User: The target is a DUF2314 domain-containing protein from Pseudomonadota.

Target sequence: MSLAELKTDGWELEDGEARHAEAPTTFEIPPAVERNSLQPGQIVKLMFRIALSDANGEESEHTERMWVIVGGRVGTFYVGTLDNDAGCTNEFKAGLKVVFAPRHVIQIWRES

Starting nanobody, numbered sequentially: QVQLVESGGGSVQAGGSLRLSCAASGKTFSTYAMGWFRQAPGKEREGVAALGKILGRTYYADSVKGRFTVSLDNAKNTVYLQMNSLKPEDTALYYCAARTYAGGLRSLDELGGYWGQGTQVTVSA

The predicted pose of the binder on its target:
């Protein structure tokens, strides 16, 4: 299992733990114990960075916060299924299988 | 399940070209990356080239950059490896692999949840 890298793959997941460490009072994330004990069927929010090229070769970078349904664990990673479409491109649609780590989880869905 | 069948291997003189094909069948909608690995006698298997189906990005091992091109025909679920300027050190059994998650292409060591049987490429001096 390997994670996407922006330079090579055109997209990556942003490290939510790193973002929290930089701004602990304004960028809050779920406790590590919860992020490390996700169960199948739980829904989490991840931050996607996506680099897109237009017809002229001009690159633009987009950040999308998208929901992912947790499927299971493989080693130190989770595999989940994208639950919504990206706004910036048609290539990130619901149903896409995504590999992520606990550090990437910025929110856990809760019913109200 | 996904099945992979390679073809196009053979013998060629150094400086020549070959084009490998890998036809995928089965639940191909669940594959997000495909690529090529090779193994020479007495050596470990190494990644050669990979293509991510989501954004169409490609990755190449340093030893083949500029000489090899990976491409995909979505309508046929077939990935190709165009090998130009072949060298004797390219001699190997070439395997196709496919992966069922949208991950990184750089490592090439975990591309395959599914593997083909391999096709031999022999490059004579």
């Amino acid at each position: 299992m390997s994670l996407a890298e922006l330079k090579t793959d055109g997209w990556e997941l942003e490290d939510g733990e790193a973002r929290h460490a930089e701004a602990p009072t304004t960028f809050e994330i779920p406790p590590a114990v919860e992020r490390n004990s996700l169960q199948p069927g739980q829904i989490v929010k991840l931050m996607f960075r996506i680099a897109l090229s237009d017809a002229n070769g001009e690159e633009s970078e987009h950040t999308e916060r998208m929901w992912v349904i947790v499927g299971g664990r493989v080693g130190t990673f989770y595999v989940g299924t994208l639950d919504n479409d990206a706004g910036c491109t048609n290539e990130f649609k619901a149903g896409l299988k995504v590999v992520f780590a606990p550090r990437h989880v910025i929110q856990i869905w809760r019913e109200s | 399940q996904v099945q992979l069948v390679e073809s196009g291997g053979g013998s060629v003189q150094a400086g020549g070209s070959l084009r490998l094909s890998c036809a995928a069948s089965g639940k191909t909608f669940s594959t997000y990356a495909m690529g090529w690995f090779r193994q020479a006698p007495g050596k470990e298997r190494e990644g050669v080239a990979a293509l991510g189906k989501i954004l169409g990005r490609t990755y190449y091992a340093d030893s083949v950059k500029g000489r090899f091109t990976v491409s995909l025909d979505n309508a046929k679920n077939t990935v190709y490896l165009q090998m130009n300027s072949l060298k004797p050190e390219d001699t190997a059994l070439y395997y196709c692999a496919a992966r069922t998650y949208a991950g990184g292409l750089r490592s090439l060591d975990e591309l395959g949840g599914y593997w083909g049987q391999g096709t031999q490429v022999t490059v004579s001096a």

Reply: Every structure and binding outcome here is computed rather than measured.

User: What happens with Y to I at position 32, R to H at 57, Y to S at 101 and G to I at 103?

Reply: Binder Y32 contacts target G95 and L96, R57 forms a salt bridge with target E59, Y101 rests against target M1, K97 and V99, and G103 grazes target residues 2 to 4 and D9. Predicted affinity decreases sharply, and no reliable binding mode emerges. Losing a charge pair and aromatic packing together may be too costly.

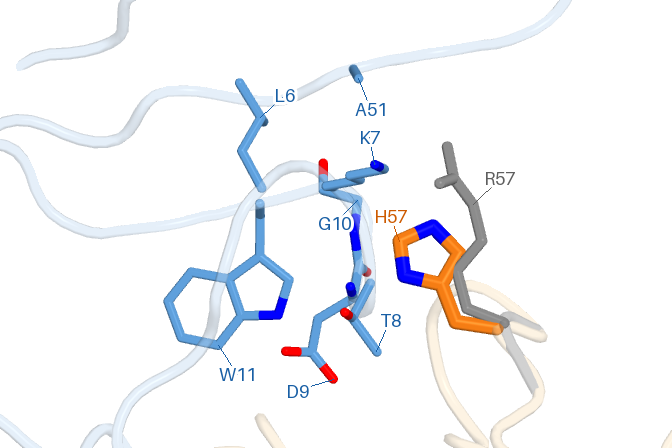
R to H at 57 near target D9, G10 and A51, overlaid on the earlier pose, with old side chains gray, new ones orange and target residues blue. Here and below, any dashes link polar atoms that lie close in one sampled model; a bond that most other predictions lack is treated as absent in the text.

User: What about I to L at position 54, L to Y at 55 and R to H at 99?

Reply: Binder I54 and L55 share target E91 and F92, with L55 also reaching G10 and W11, while R99 brushes target S2. This mutant is expected to be a much weaker binder and has no dependable pose. The patch may be sensitive to shape.

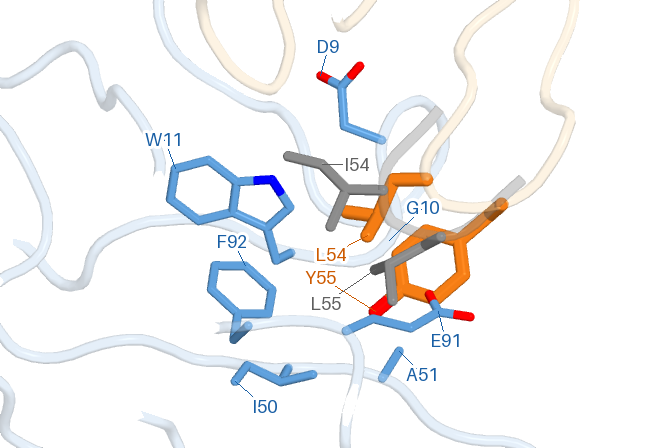
L to Y at 55 and I to L at 54, near target W11, E91 and F92.

User: And Y to H at position 32, Y to F at 101 and R to K at 106?

Reply: Binder Y32 and Y101 hydrogen-bond to the target backbone at G95 and S2 respectively, and R106 skims target E5 and T8. Predicted affinity drops steeply despite the conservative chemistry. With no convincing complex, the cause is unclear.

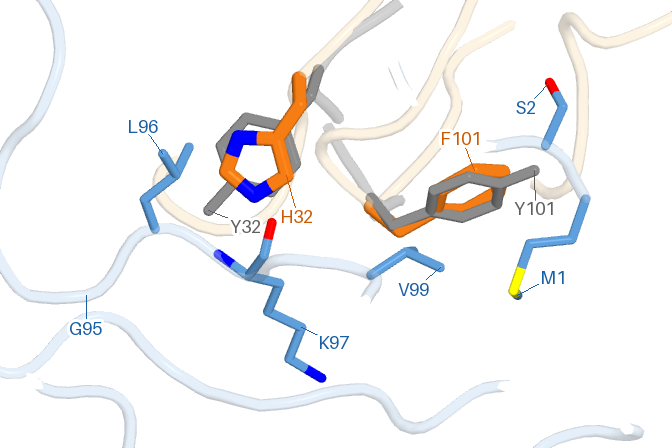
Y to F at 101 and Y to H at 32, near target S2, G95 and K97.

User: How about T to L at position 100, Y to W at 101 and S to T at 107?

Reply: Binder T100 and S107 lightly touch target K97 and S2 respectively, while Y101 lies against target M1, K97 and V99. Far weaker binding is predicted, and placement is uncertain. Tryptophan may crowd that surface.

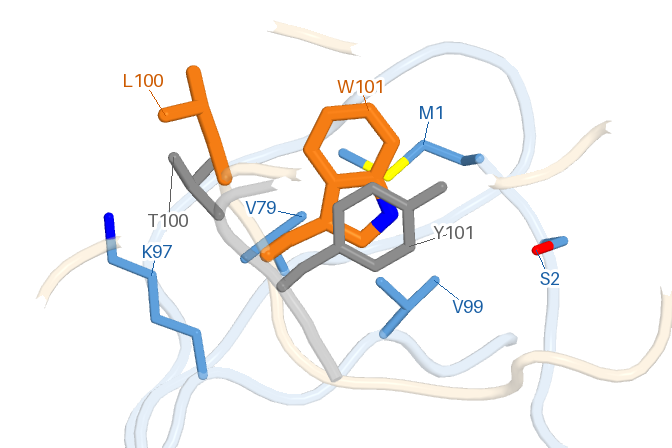
Y to W at 101 and T to L at 100 near target K97 and V99, overlaid on the earlier pose.

User: Next is Y to R at position 32, L to V at 55 and S to N at 107.

Reply: Binder Y32 covers target L96, L55 meets target W11 and F92, and S107 grazes target S2. The predicted loss of affinity is large, with no settled pose. Arginine and the shorter valine may cover those hydrophobic residues poorly.

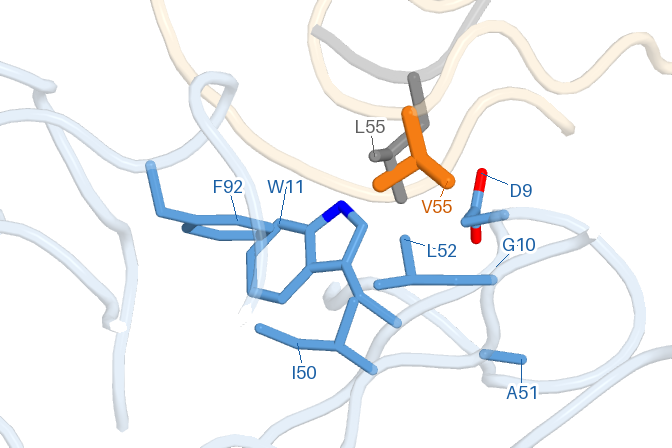
L to V at 55, near target G10, W11 and F92.

User: What of L to I at position 55, Y to F at 101 and G to S at 103?

Reply: Binder L55 sits by target W11 and F92, Y101 bonds to target S2, and G103 skirts target L3 and A4. A much weaker binder is expected, without a trustworthy pose. Leucine's shape or glycine's compactness could matter, but their effects are inseparable here.

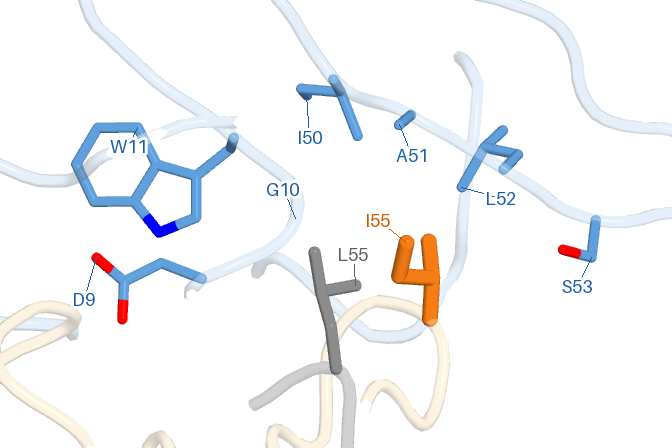
L to I at 55, near target G10, W11 and I50.

User: And Y to L at position 101, S to R at 107 and G to D at 113?

Reply: Binder Y101 contacts target M1, K97 and V99, S107 brushes target S2, and G113 has no lasting contact. Predicted affinity decreases greatly, so the starting nanobody remains the best design so far. No reliable pose is available to explain why.

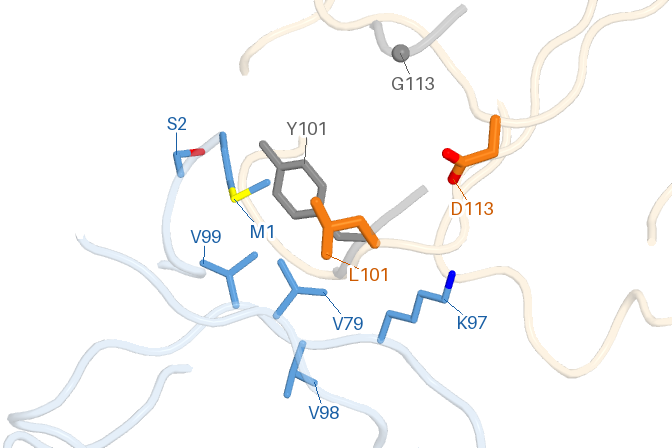
Y to L at 101 and G to D at 113, with target M1, K97 and V99.

User: What about I to R at position 54, T to S at 58, Y to V at 101 and R to G at 106?

Reply: Binder I54 touches target E91, F92 and L96, and Y101 spans target M1, S2, K97 and V99. Binder T58 and R106 both graze target T8. Predicted affinity increases, and all these substitutions carry forward.

Binder V101 nestles against target M1, V79, K97 and V98, while R54 keeps the E91 contact. Binder Y32 leaves target L96 and hydrogen-bonds to W11, and Y59 gains bonds to target T8 and D9. Compact, branched valine may fit this strand surface well, though its contribution is not isolated.

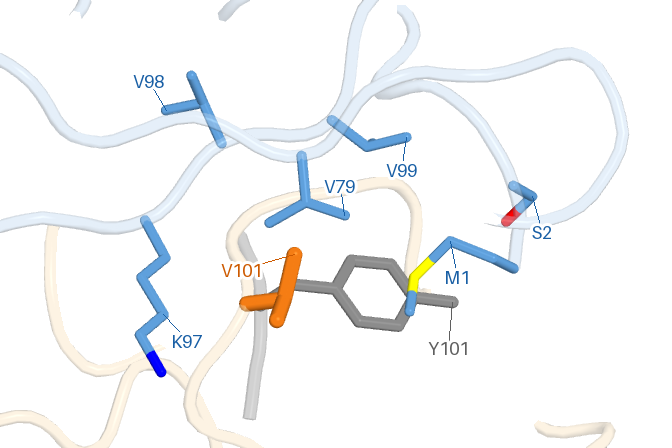
Y to V at 101, near target V79, K97 and V98.

User: From there, what do L to A at position 55, A to W at 102 and G to L at 103 do?

Reply: Binder L55 meets target G10, W11 and F92. Binder A102 tucks against target W11, L96 and V98 and pairs backbones with K97 and V99, while G103 skims W11. This is expected to be a far weaker binder, with no credible pose. Added bulk may obstruct the backbone pairing.

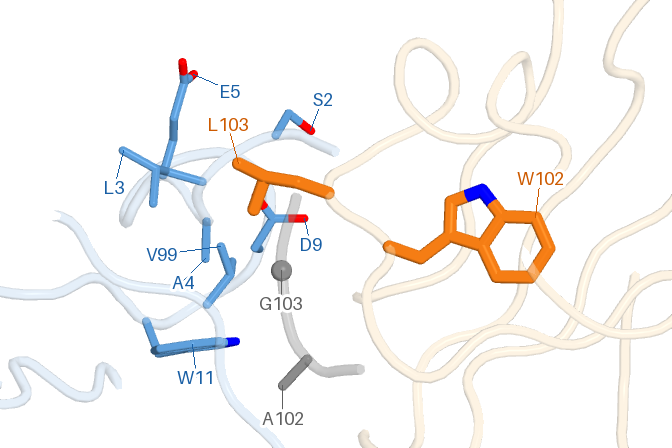
G to L at 103 and A to W at 102 near target W11 and V99, overlaid on the earlier pose.

User: How about T to I at position 31, T to E at 100 and S to G at 107?

Reply: Binder T100 lightly touches target L96 and K97, while T31 and S107 make no steady contact. A stronger binder is expected, and this becomes the best design so far. Binder E100 forms a salt bridge with target K97. That is the likeliest reason, since I31 and G107 show no lasting contact.

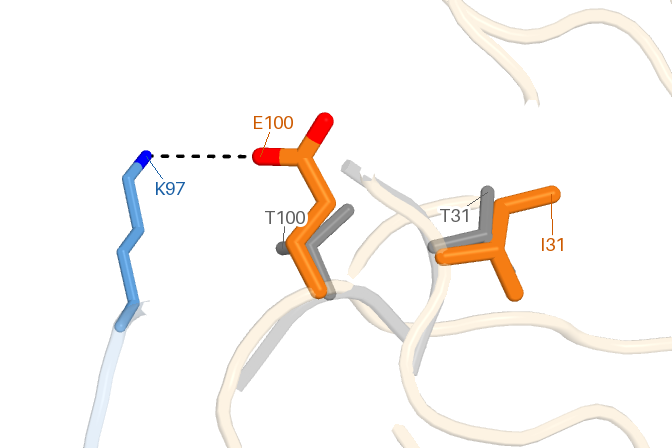
T to E at 100 and T to I at 31, with target K97.

User: What about L to R at position 55, E to T at 100 and V to T at 101?

Reply: Binder L55 lies on target W11 and F92, E100 pairs with target K97, and V101 contacts target V79 and V98. Predicted affinity falls sharply. Binder R55 gains a salt bridge to target E91 but leaves W11 and F92, and T101 retains only K97. The bridges to target K97 and E59 also disappear, so the new charge pair apparently cannot compensate.

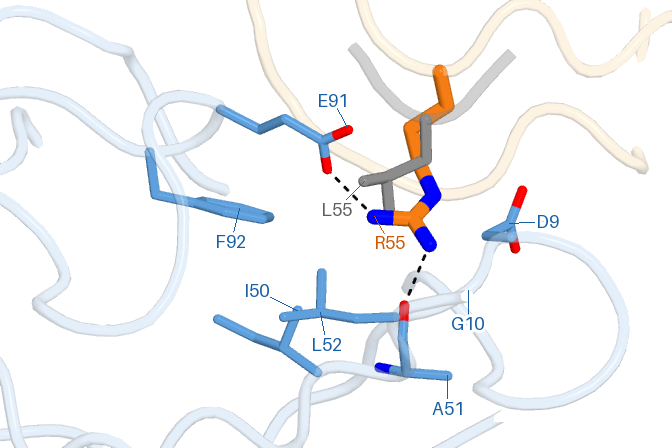
L to R at 55, near target A51, E91 and F92.

User: And R to I at position 54, S to T at 58, E to T at 100 and G to A at 112?

Reply: Binder R54 touches target E91 and E100 pairs with target K97, while S58 and G112 lack steady contacts. Predicted affinity decreases. Binder I54 regains target F92, but T100 merely grazes K97, again suggesting that the salt bridge matters.

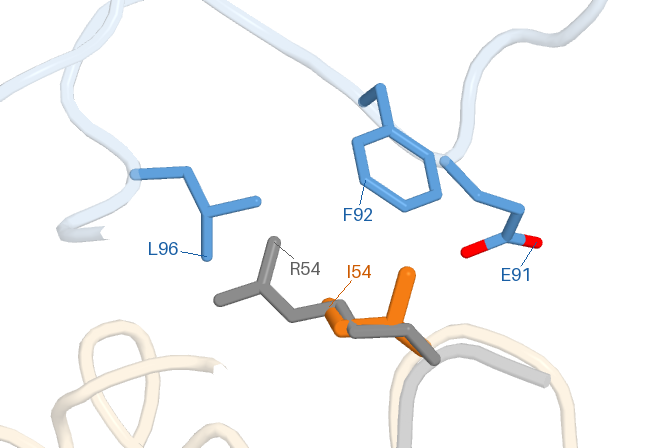
R to I at 54, near target E91, F92 and L96.

User: Next is Y to F at position 32, L to V at 55 and R to L at 57.

Reply: Binder Y32 bonds to target W11, L55 rests against it, and R57 engages target K7, D9 and E59. Much weaker binding is predicted, and the nanobody shifts. Binder F32 meets target W11, F92 and L96, V55 moves to target T8 and D9, and L57 only brushes T8. Losing polar anchors probably contributes.

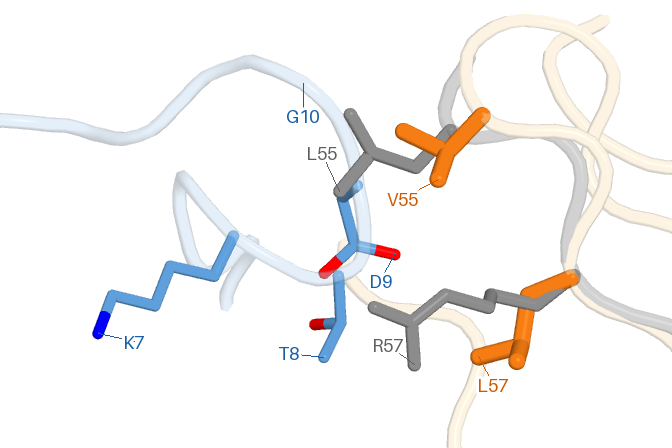
L to V at 55 and R to L at 57 near target T8 and D9, with the old binder overlaid on the new pose.

User: What happens with R to N at position 99, A to T at 102 and D to E at 109?

Reply: Binder R99 grazes target M1, A102 fits against target W11, L96 and V98, and D109 hydrogen-bonds to target S2. Predicted affinity decreases markedly, leaving no dependable pose. Even threonine may be too large at 102.

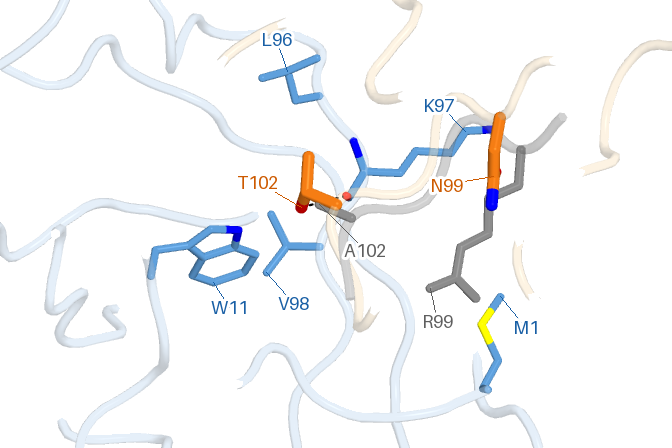
A to T at 102 and R to N at 99, with target M1, W11 and V98.

User: And L to F at position 55, R to S at 99 and G to L at 106?

Reply: Binder L55 contacts target G10, W11 and F92, while R99 and G106 skim target M1 and D9 respectively. This mutant is expected to bind far more weakly. Binder F55 adds target I50 and E91, but R57 loses target E59, and Y59 loses its bonds to target T8 and D9. The ring may displace these neighbors, though L106, now grazing target S2, could contribute.

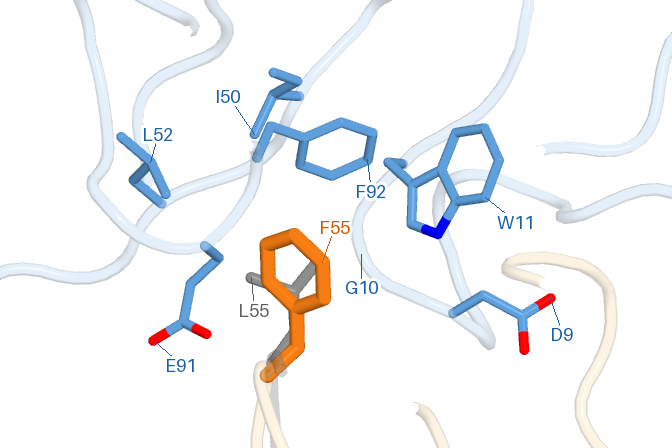
L to F at 55, near target W11, I50 and F92.

User: What about R to S at position 99, D to E at 109 and G to A at 112?

Reply: Binder R99 brushes target M1, D109 bonds to target S2, and G112 has no steady partner. Predicted affinity increases, making this the best design so far. None of the new side chains holds a target contact. Binder L55 gains target E91 and R57 gains G10, while contacts with target K7 and T8 fade. The contacts do not clearly explain the gain. Each substitution also appears in a mutant predicted to be weaker, so context matters.

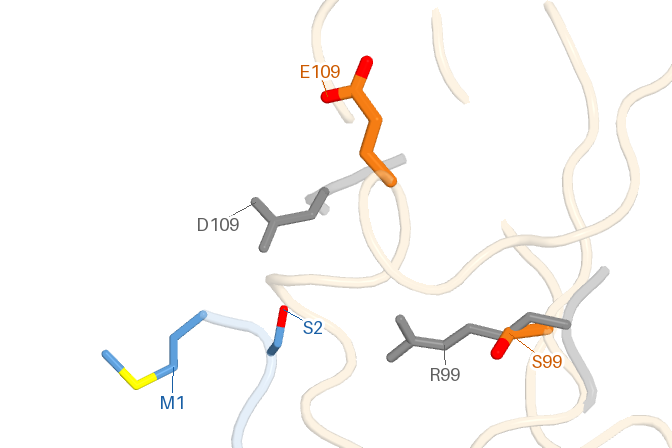
D to E at 109 and R to S at 99, with target M1 and S2.

User: How about L to E at position 55, G to W at 103, G to W at 106 and L to G at 111?

Reply: Binder L55 contacts target W11 and F92, G103 skims target W11, G106 pairs backbones with target M1, and L111 rests on target S2 and V99. Predicted affinity decreases drastically, with no reliable complex. The tryptophans may crowd the loop, while both leucines' packing is forfeited.

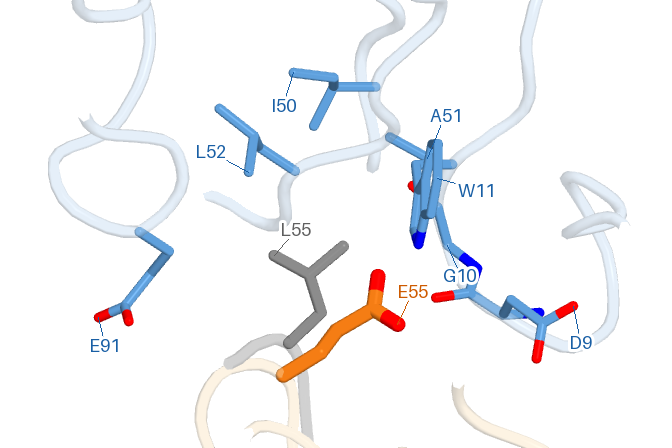
L to E at 55 near target W11 and E91, overlaid on the earlier pose.

User: Which design is best overall, and what does this target want?

Reply: It is the mutant that adds S99, E109 and A112, which has a confidently modelled interface and is expected to be a much stronger binder than the start.

Final sequence: QVQLVESGGGSVQAGGSLRLSCAASGKTFSIYAMGWFRQAPGKEREGVAALGKRLGRSYYADSVKGRFTVSLDNAKNTVYLQMNSLKPEDTALYYCAASEVAGGLGGLEELAGYWGQGTQVTVSA

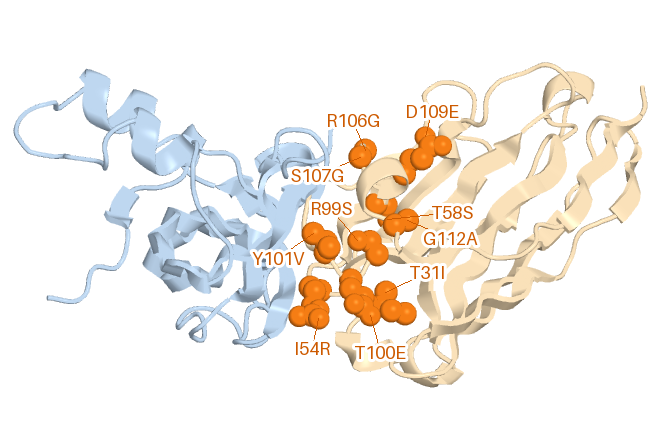
The final complex, with the target pale blue, the binder pale orange and substituted side chains as orange spheres.

Because substitutions come in groups, individual preferences are inferences. The predictions favor a compact CDR3 along target K97 to V99: binder E100 to pair with K97, V101 against V79 and V98, and A102 for close backbone pairing. Glycines at binder positions 103, 104, 106 and 107 probably help the loop follow the target's N-terminus, while L111 covers target V99.

Elsewhere, they favor binder L55 against target W11 and F92, Y32 hydrogen-bonding to W11, R54 beside E91 and R57 paired with E59. They disfavor bulk at 102 or 103, giving up the salt bridges, and replacing Y32 or L55, even with similar residues.